The target was a transporter from Chitinophagaceae, possibly a single domain of it.

Target sequence: MTIKKLIPVLMITGAIAMTMPSCKSKVADTDVKAKVEAVMIPGVTVDVKDGVVTLNGAVTSDADKASAEAAVKALDEKSGVKSVVNNITVAAPAPPPPASVTTTLDAATQQKVNDGLKDIKGVTVTYTVDPATNKDKAVVSGEVTKADRVKIMQILASAKVKSDVSNLKDKK

Starting nanobody, numbered sequentially along the chain: QVQLQESGGGLVQAGGSLRLSCAASGNPEALLAMGWYRQAPGKEREFVAAITWGGGAAYADSVKGRFTISRDNAKNTVYLQMNSLKPEDTAVYYCASFRYGYWGQGTQVTVSS

This is the structural model for those sequences.
Amino acid sequence: MTIKKLIPVLMITGAIAMTMPSCKSKVADTDVKAKVEAVMIPGVTVDVKDGVVTLNGAVTSDADKASAEAAVKALDEKSGVKSVVNNITVAAPAPPPPASVTTTLDAATQQKVNDGLKDIKGVTVTYTVDPATNKDKAVVSGEVTKADRVKIMQILASAKVKSDVSNLKDKK
Amino acid sequence: QVQLQESGGGLVQAGGSLRLSCAASGNPEALLAMGWYRQAPGKEREFVAAITWGGGAAYADSVKGRFTISRDNAKNTVYLQMNSLKPEDTAVYYCASFRYGYWGQGTQVTVSS
């Protein structure tokens, strides 16, 4: 309902003076559309009729909505753009369905390891994928006591996580 | 069909930094708009950041100034640089494709006090 009210107002304002003598054969709407699409953000569809560019779709911020319109207006007058109708909506994107499990350590295992280690001062963990083998590992670094090193190694072993502890140093 | 693979999650202390990566493959149109979402325990997924093929970036208010999203189109990879991390940033972070509704399996970020 709100979208329909905006469209009529913009059409009335934008159409008053400039559409009639256009040399449509000079800049075709398909050429205008191609130029606009070259500068357009994803999630936005572009429709062009008689040099009037209509932007539809959804983005996740008012800044993106404004940037999409600004990108079209930044095209020079030779582009064939007469006016811009910005029908873009701003909404949080719908959550996509969960993807299939990949070769990485799953987030539940990472969370379990992180929860076991979070009270140990001086330890940092990063979960990486080795590009040569596509195998996940926990890269453990920082500076910890010898007692805490034993605890870290026990947690990693119990979670059956491949790890690289070469940058984990002993603290006095 | 799109495959998204996150990496770079981990455990850091408050004030620390992590850099998340999302390697994407499959349908080229799915690579045009990529983003990051996060879900803390007991909470709904929330938007974090998004980037378009043209480089336009958008951020949730809670991460503006601390997080930077970027992309390397030659590698089809999107990055989230997370600086000045706070315990409330603790969550599973998901890479997502806007156009086709694909998510990665997630990577855990834990920020300890």
């Amino acid at each position: 309902m709100t979208i329909k009210k905006l469209i009529p107002v913009l059409m009335i304002t934008g159409a008053i003076a400039m559409t009639m003598p256009s040399c449509k054969s000079k800049v075709a709407d398909t050429d205008v559309k191609a130029k606009v699409e070259a500068v357009m953000i994803p999630g936005v569809t572009v429709d062009v009729k008689d040099g009037v560019v209509t932007l539809n779709g959804a983005v996740t911020s008012d800044a993106d909505k404004a940037s999409a319109e600004a990108a079209v207006k930044a095209l020079d007058e030779k582009s064939g753009v007469k006016s811009v109708v910005n029908n873009i909506t701003v909404a949080a994107p719908a959550p996509p369905p969960p993807a299939s499990v990949t070769t990485t350590l799953d987030a539940a295992t990472q969370q379990k390891v992180n929860d076991g280690l979070k009270d140990i001062k001086g330890v940092t963990v990063t979960y990486t994928v080795d590009p040569a083998t596509n195998k996940d590992k926990a890269v453990v670094s920082g500076e910890v006591t010898k007692a805490d090193r034993v605890k870290i190694m026990q947690i990693l072993a119990s979670a059956k996580v491949k790890s690289d502890v070469s940058n984990l140093k002993d603290k006095k | 069909q799109v495959q998204l693979q996150e990496s770079g999650g981990g455990l850091v202390q408050a004030g620390g930094s992590l850099r998340l990566s999302c390697a994407a493959s499959g349908n080229p149109e799915a690579l045009l708009a990529m983003g990051w979402y996060r879900q803390a325990p007991g909470k709904e997924r929330e938007f974090v950041a998004a980037i378009t093929w043209g480089g336009g970036a958008a951020y949730a208010d809670s991460v503006k100034g601390r997080f930077t999203i970027s992309r390397d189109n030659a590698k089809n990879t999107v990055y989230l640089q997370m600086n000045s991390l706070k315990p409330e940033d603790t969550a599973v972070y998901y890479c997502a494709s806007f156009r086709y509704g694909y998510w990665g399996q997630g990577t855990q970020v834990t920020v300890s006090s």

All structures and outcomes below came from computation, and no affinity was measured.

## Variant 1: A33W

A33W was predicted to bind less strongly than the starting design, the initial reference. The binder's Ala33, in CDR1, had packed against target Pro42, whereas the variant could not be placed reliably on the target. An indole ring may have been too bulky for a site occupied by a methyl group.

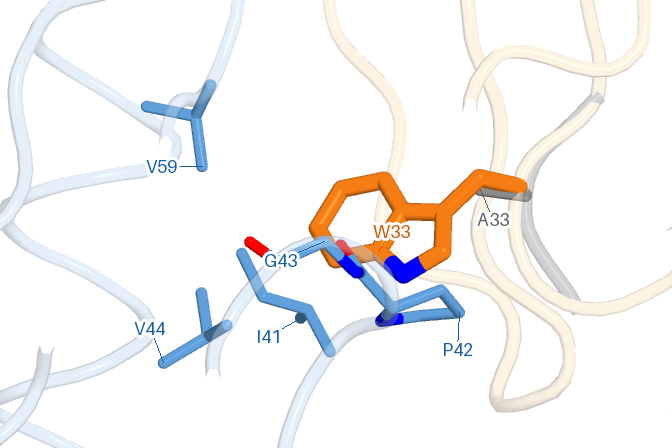
A33W overlaid on the earlier pose near target Ile41, Pro42 and Val44, with the old side chain gray, the new one orange and target residues blue. Dashes in these pictures mark polar contacts in a single prediction; only those that persist from model to model count as bonds in the text.

## Variant 2: T52I

With T52I, computed binding came out weaker than for the reference. Thr52 in CDR2 had rested on target Ile41. Isoleucine might seem a natural partner for that hydrophobic residue, but no dependable complex emerged, leaving the cause unresolved.

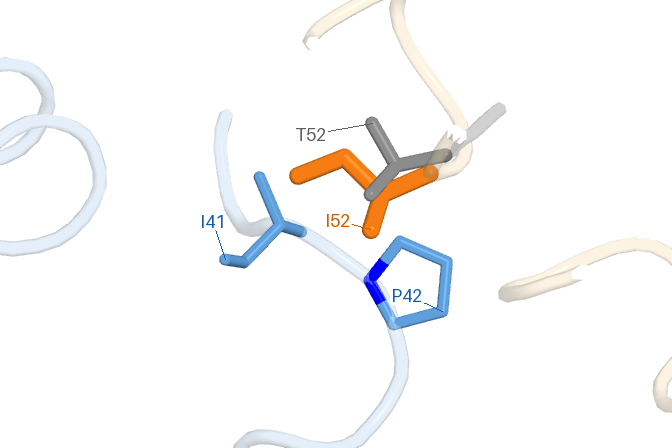
T52I overlaid on the earlier pose beside target Ile41 and Pro42.

## Variant 3: W53Y+F98Y

The predicted effect of W53Y+F98Y was a reduction in binding. Neither Trp53 in CDR2 nor Phe98 in CDR3 had touched the target consistently, and the variant's pose was uncertain. The contacts did not show which tyrosine mattered, or why.

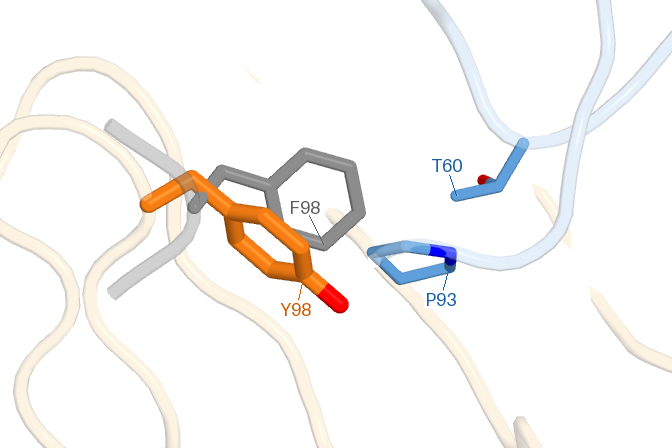
F98Y overlaid on the earlier pose near target Thr60 and Pro93.

## Variant 4: A58D

The A58D variant was expected to bind less strongly. Ala58 in CDR2 had grazed target Asp64, so the mutation may have brought two negative charges together. The model gave no trustworthy pose in which to check this.

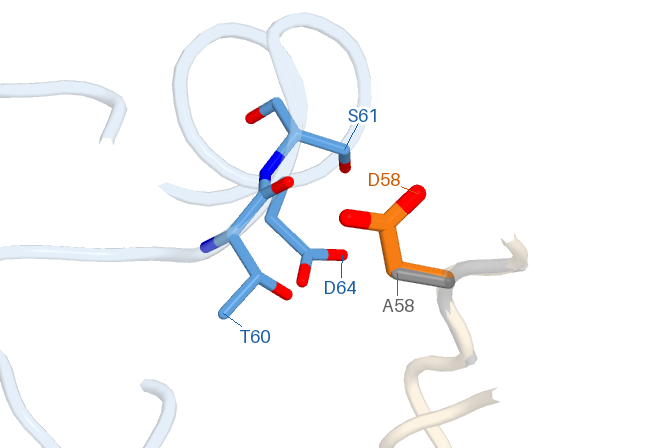
A58D overlaid on the earlier pose near target Thr60, Ser61 and Asp64.

## Variant 5: A50L+G101R

With A50L+G101R, modelled binding came out stronger, and this variant became the reference. In CDR2, Ala50 had lacked a stable contact, while Leu50 packed on target Ala71. In CDR3, Gly101 had only brushed target Pro97, while Arg101 lay against Pro42 and formed a salt bridge with Asp64.

The pose also shifted. Binder Ala33 moved from target Pro42 to Val39, Thr52 left target Ile41, and binder Leu32 and Tyr37 met target Ala38 and Ala63, respectively. Added hydrophobic packing and charge pairing could both have helped, but this comparison did not separate them.

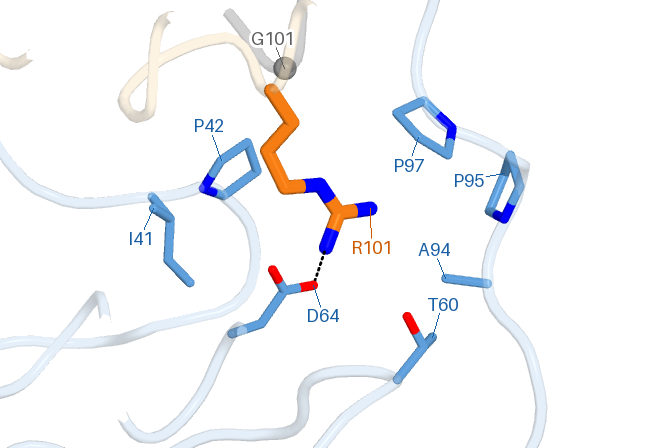
G101R near target Pro42, Thr60 and Asp64, with the old binder overlaid on the new pose.

## Variant 6: T52M+G56M

The computed effect of T52M+G56M on binding was a reduction. In CDR2, Met52 kept the threonine's contact with target Ala74 and added Val39. Met56 covered target Ala74, Leu75 and Asp76, where glycine had just reached Ala74. Binder Leu32, however, lost target Ala38. The wider packing evidently did not pay off, and neither methionine could be singled out.

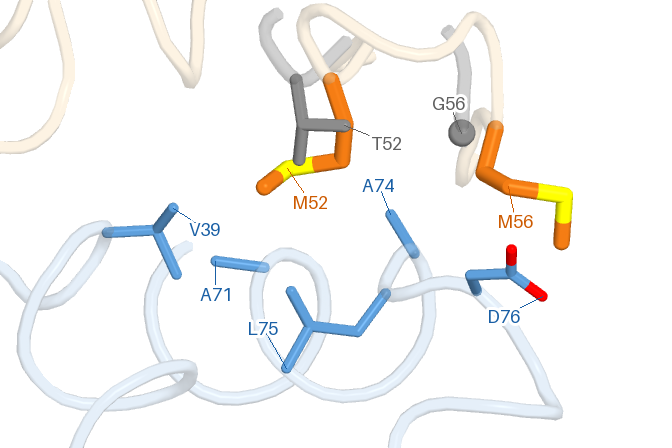
T52M+G56M beside target Val39, Ala74, Leu75 and Asp76.

## Variant 7: Y100I

Y100I was predicted to strengthen binding and was carried forward. Tyr100 in CDR3 had made no lasting contact, and Ile100 only skimmed target Pro42. Elsewhere, binder Thr52 and Arg99 gained packing on target Val39, while Leu32 and Arg99 lost it on Ala38. The benefit may have been indirect, with the smaller side chain letting the loops settle differently.

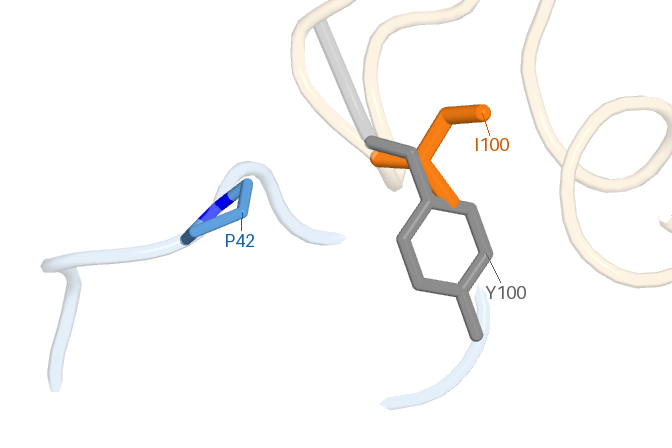
Y100I beside target Pro42.

## Variant 8: R99M

With R99M, predicted binding came out weaker than for the reference. Arg99 in CDR3 had packed on target Val39 and hydrogen-bonded to the Ala38 backbone. Methionine packed on both residues but could not donate that bond, which suggested that this helix end needed a polar partner as well as hydrophobic cover.

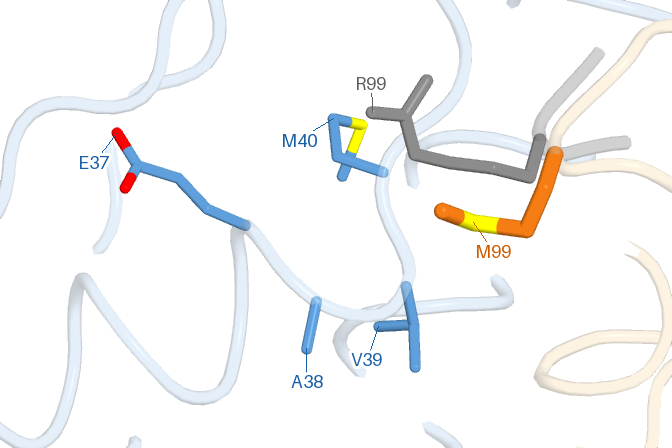
R99M beside target Glu37, Ala38, Val39 and Met40.

## Variant 9: W53R

The modelled effect of W53R was neutral, and the mutation was not kept. Trp53 in CDR2 had made marginal contact with target Val39, and arginine found no regular partner. Tolerance of so different a side chain was consistent with a peripheral position in this pose.

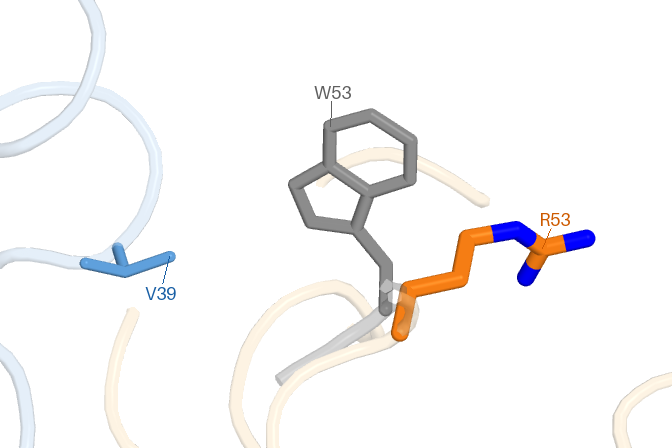
W53R near target Val39.

## Variant 10: L32N

The L32N variant was predicted to bind more strongly and became the reference. Leu32 in CDR1 had lightly touched target Ala38 and Val39, whereas Asn32 hydrogen-bonded to the Ala38 backbone. Carbonyls at the end of a helix often lack partners, which probably suited the amide. Binder Gln5, Ser7 and Leu50 also gained packing on target Thr104, Thr128 and Ala70, respectively.

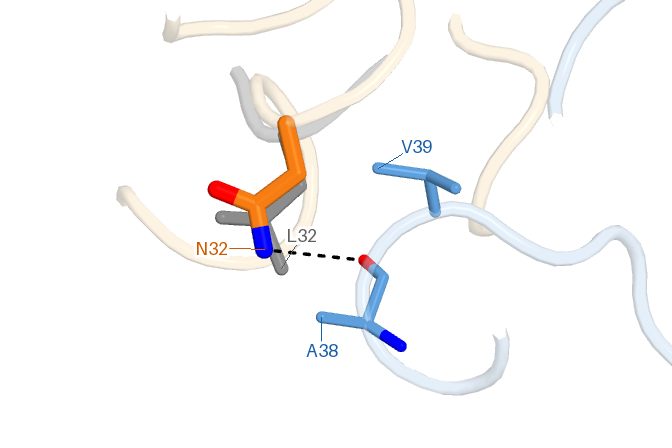
L32N beside target Ala38 and Val39.

## Variant 11: M34L

With M34L, computed binding came out about equal to the reference, which was retained. Neither side chain at this CDR1 position engaged the target, and residue 34 usually faces the nanobody core. Binder Arg99 gained a hydrogen bond to the backbone of target Glu37, while the new packing by Gln5, Ser7 and Leu50 lapsed.

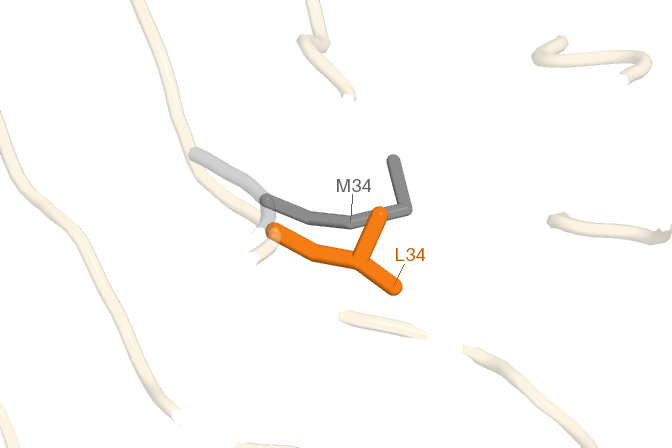
M34L, with no target residue close enough to be drawn.

## Variant 12: A33S

The predicted effect of A33S was neutral, so alanine stayed. Serine preserved this CDR1 position's packing on target Val39 and added a hydrogen bond to its backbone. The cost of removing water from the hydroxyl may have cancelled the value of that bond.

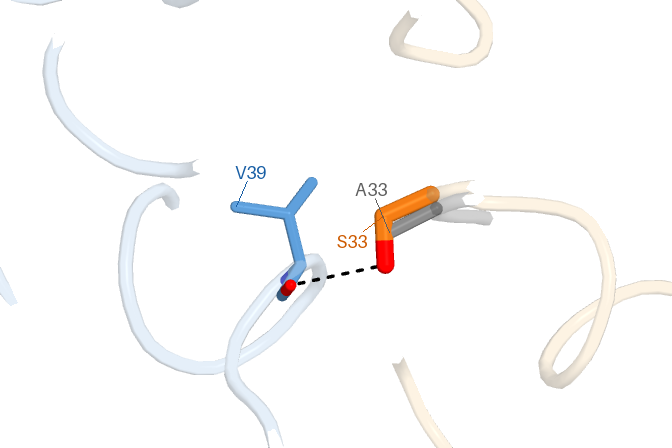
A33S beside target Val39.

## Variant 13: G56E+R101L

G56E+R101L was expected to bind far less strongly, and no credible pose was obtained. In the reference, Gly56 in CDR2 lay just against target Ala74. Arg101 in CDR3 packed on target Ile41, Pro42 and Asp64, hydrogen-bonded to Thr60 and formed the Asp64 salt bridge. Leucine could supply neither polar interaction, and glutamate may have been unwelcome beside a nonpolar patch. Their separate shares were unknown.

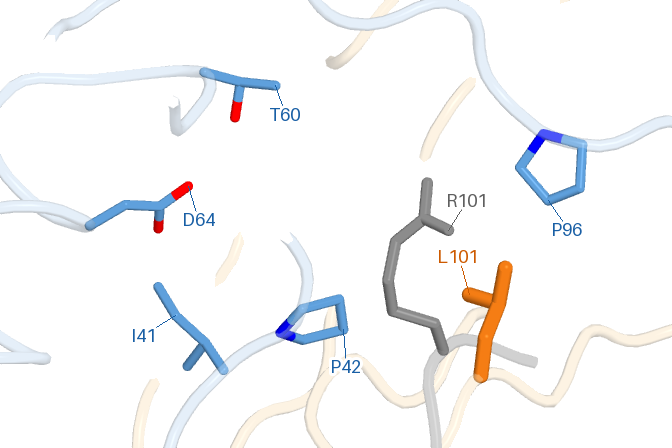
R101L near target Ile41, Pro42, Thr60 and Asp64.

## Variant 14: F98V

With F98V, modelled binding came out weaker. Phe98 in CDR3 had packed on target Ser67, while valine contacted Ile41 instead. Binder Arg99 gained contacts, but framework Tyr37 and Arg45 lost hydrogen bonds to target Asp64 and Ser61, respectively. The phenyl ring may have helped seat the framework against this helix.

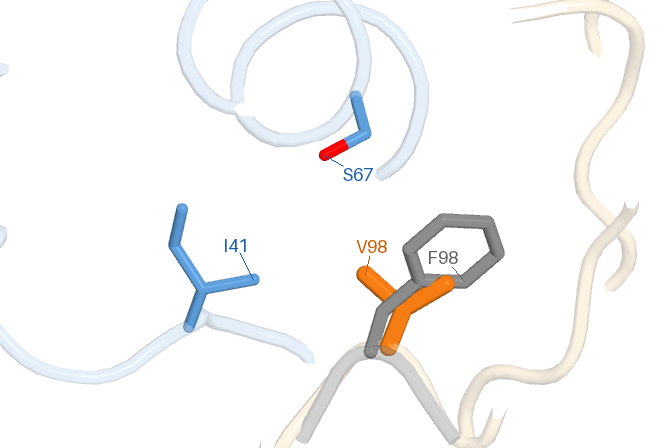
F98V near target Ile41 and Ser67.

## Variant 15: R101S

The computed effect of R101S was a reduction in binding. Serine kept only the packing on target Pro42, losing Ile41, the Thr60 hydrogen bond and the Asp64 salt bridge. This single CDR3 mutation isolated the arginine's contribution and suggested that its reach and positive charge mattered.

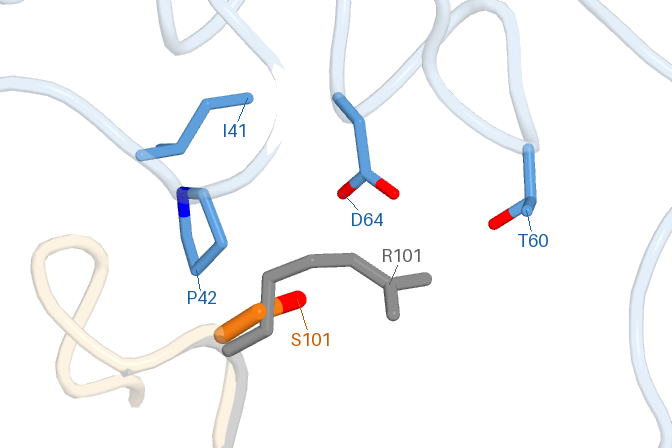
R101S near target Ile41, Pro42, Thr60 and Asp64.

## Variant 16: Y102T

Y102T was predicted to bind less strongly than the reference. Tyr102 in CDR3 had grazed target Ala99, and threonine similarly grazed target Ser100. Binder Arg99 gained a hydrogen bond to the backbone of target Met40, but Arg101 lost packing on Ile41 and Asp64. The tyrosine may therefore have helped position its neighbor.

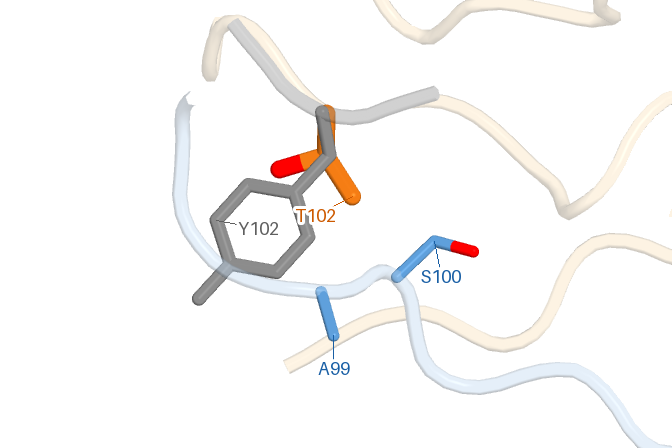
Y102T near target Ala99 and Ser100.

## Final design

The best design was variant 10, carrying L32N+A50L+Y100I+G101R. Its predicted binding was far better than that of the starting design, although confidence in the interface was only moderate.

Final sequence: QVQLQESGGGLVQAGGSLRLSCAASGNPEALNAMGWYRQAPGKEREFVALITWGGGAAYADSVKGRFTISRDNAKNTVYLQMNSLKPEDTAVYYCASFRIRYWGQGTQVTVSS

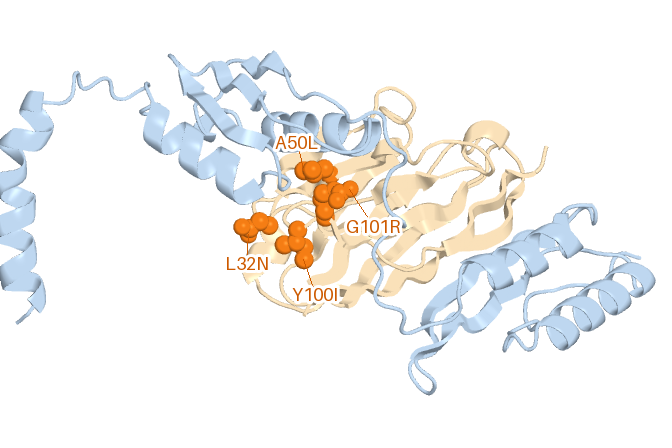
The final complex, with the target pale blue, the binder pale orange and the side chains that differ from the start as orange spheres.

## What the predictions favored

The predictions favored a long, positive side chain at binder position 101, reaching across target Ile41 and Pro42 to Thr60 and Asp64. They also favored hydrogen-bond donors at positions 32 and 99, facing the backbone of target Ala38. Small residues at 33 sufficed against target Val39.

The target helix from Ala63 to Ala74 met the binder's nonpolar Phe47, Leu50, Ala58 and Phe98, along with Thr52, while Tyr37 and Arg45 added polar contacts around target Asp64. A second patch, present from the start and never mutated, relied on the framework. There, binder Gly8, Gly9 and Leu11 paired backbones with target Tyr127 and Val125, and Thr107, Gln108 and Thr110 hydrogen-bonded to target Gln110 and Asn114.

Within CDR3, the models preferred isoleucine to tyrosine at 100, but aromatic rings to smaller residues at 98 and 102. Positions 34 and 53 tolerated the single mutations tried. The predictions argued against removing either arginine at 99 or 101 and against enlarging both 52 and 56. In the starting pose, they also disfavored tryptophan at 33, isoleucine at 52 and aspartate at 58.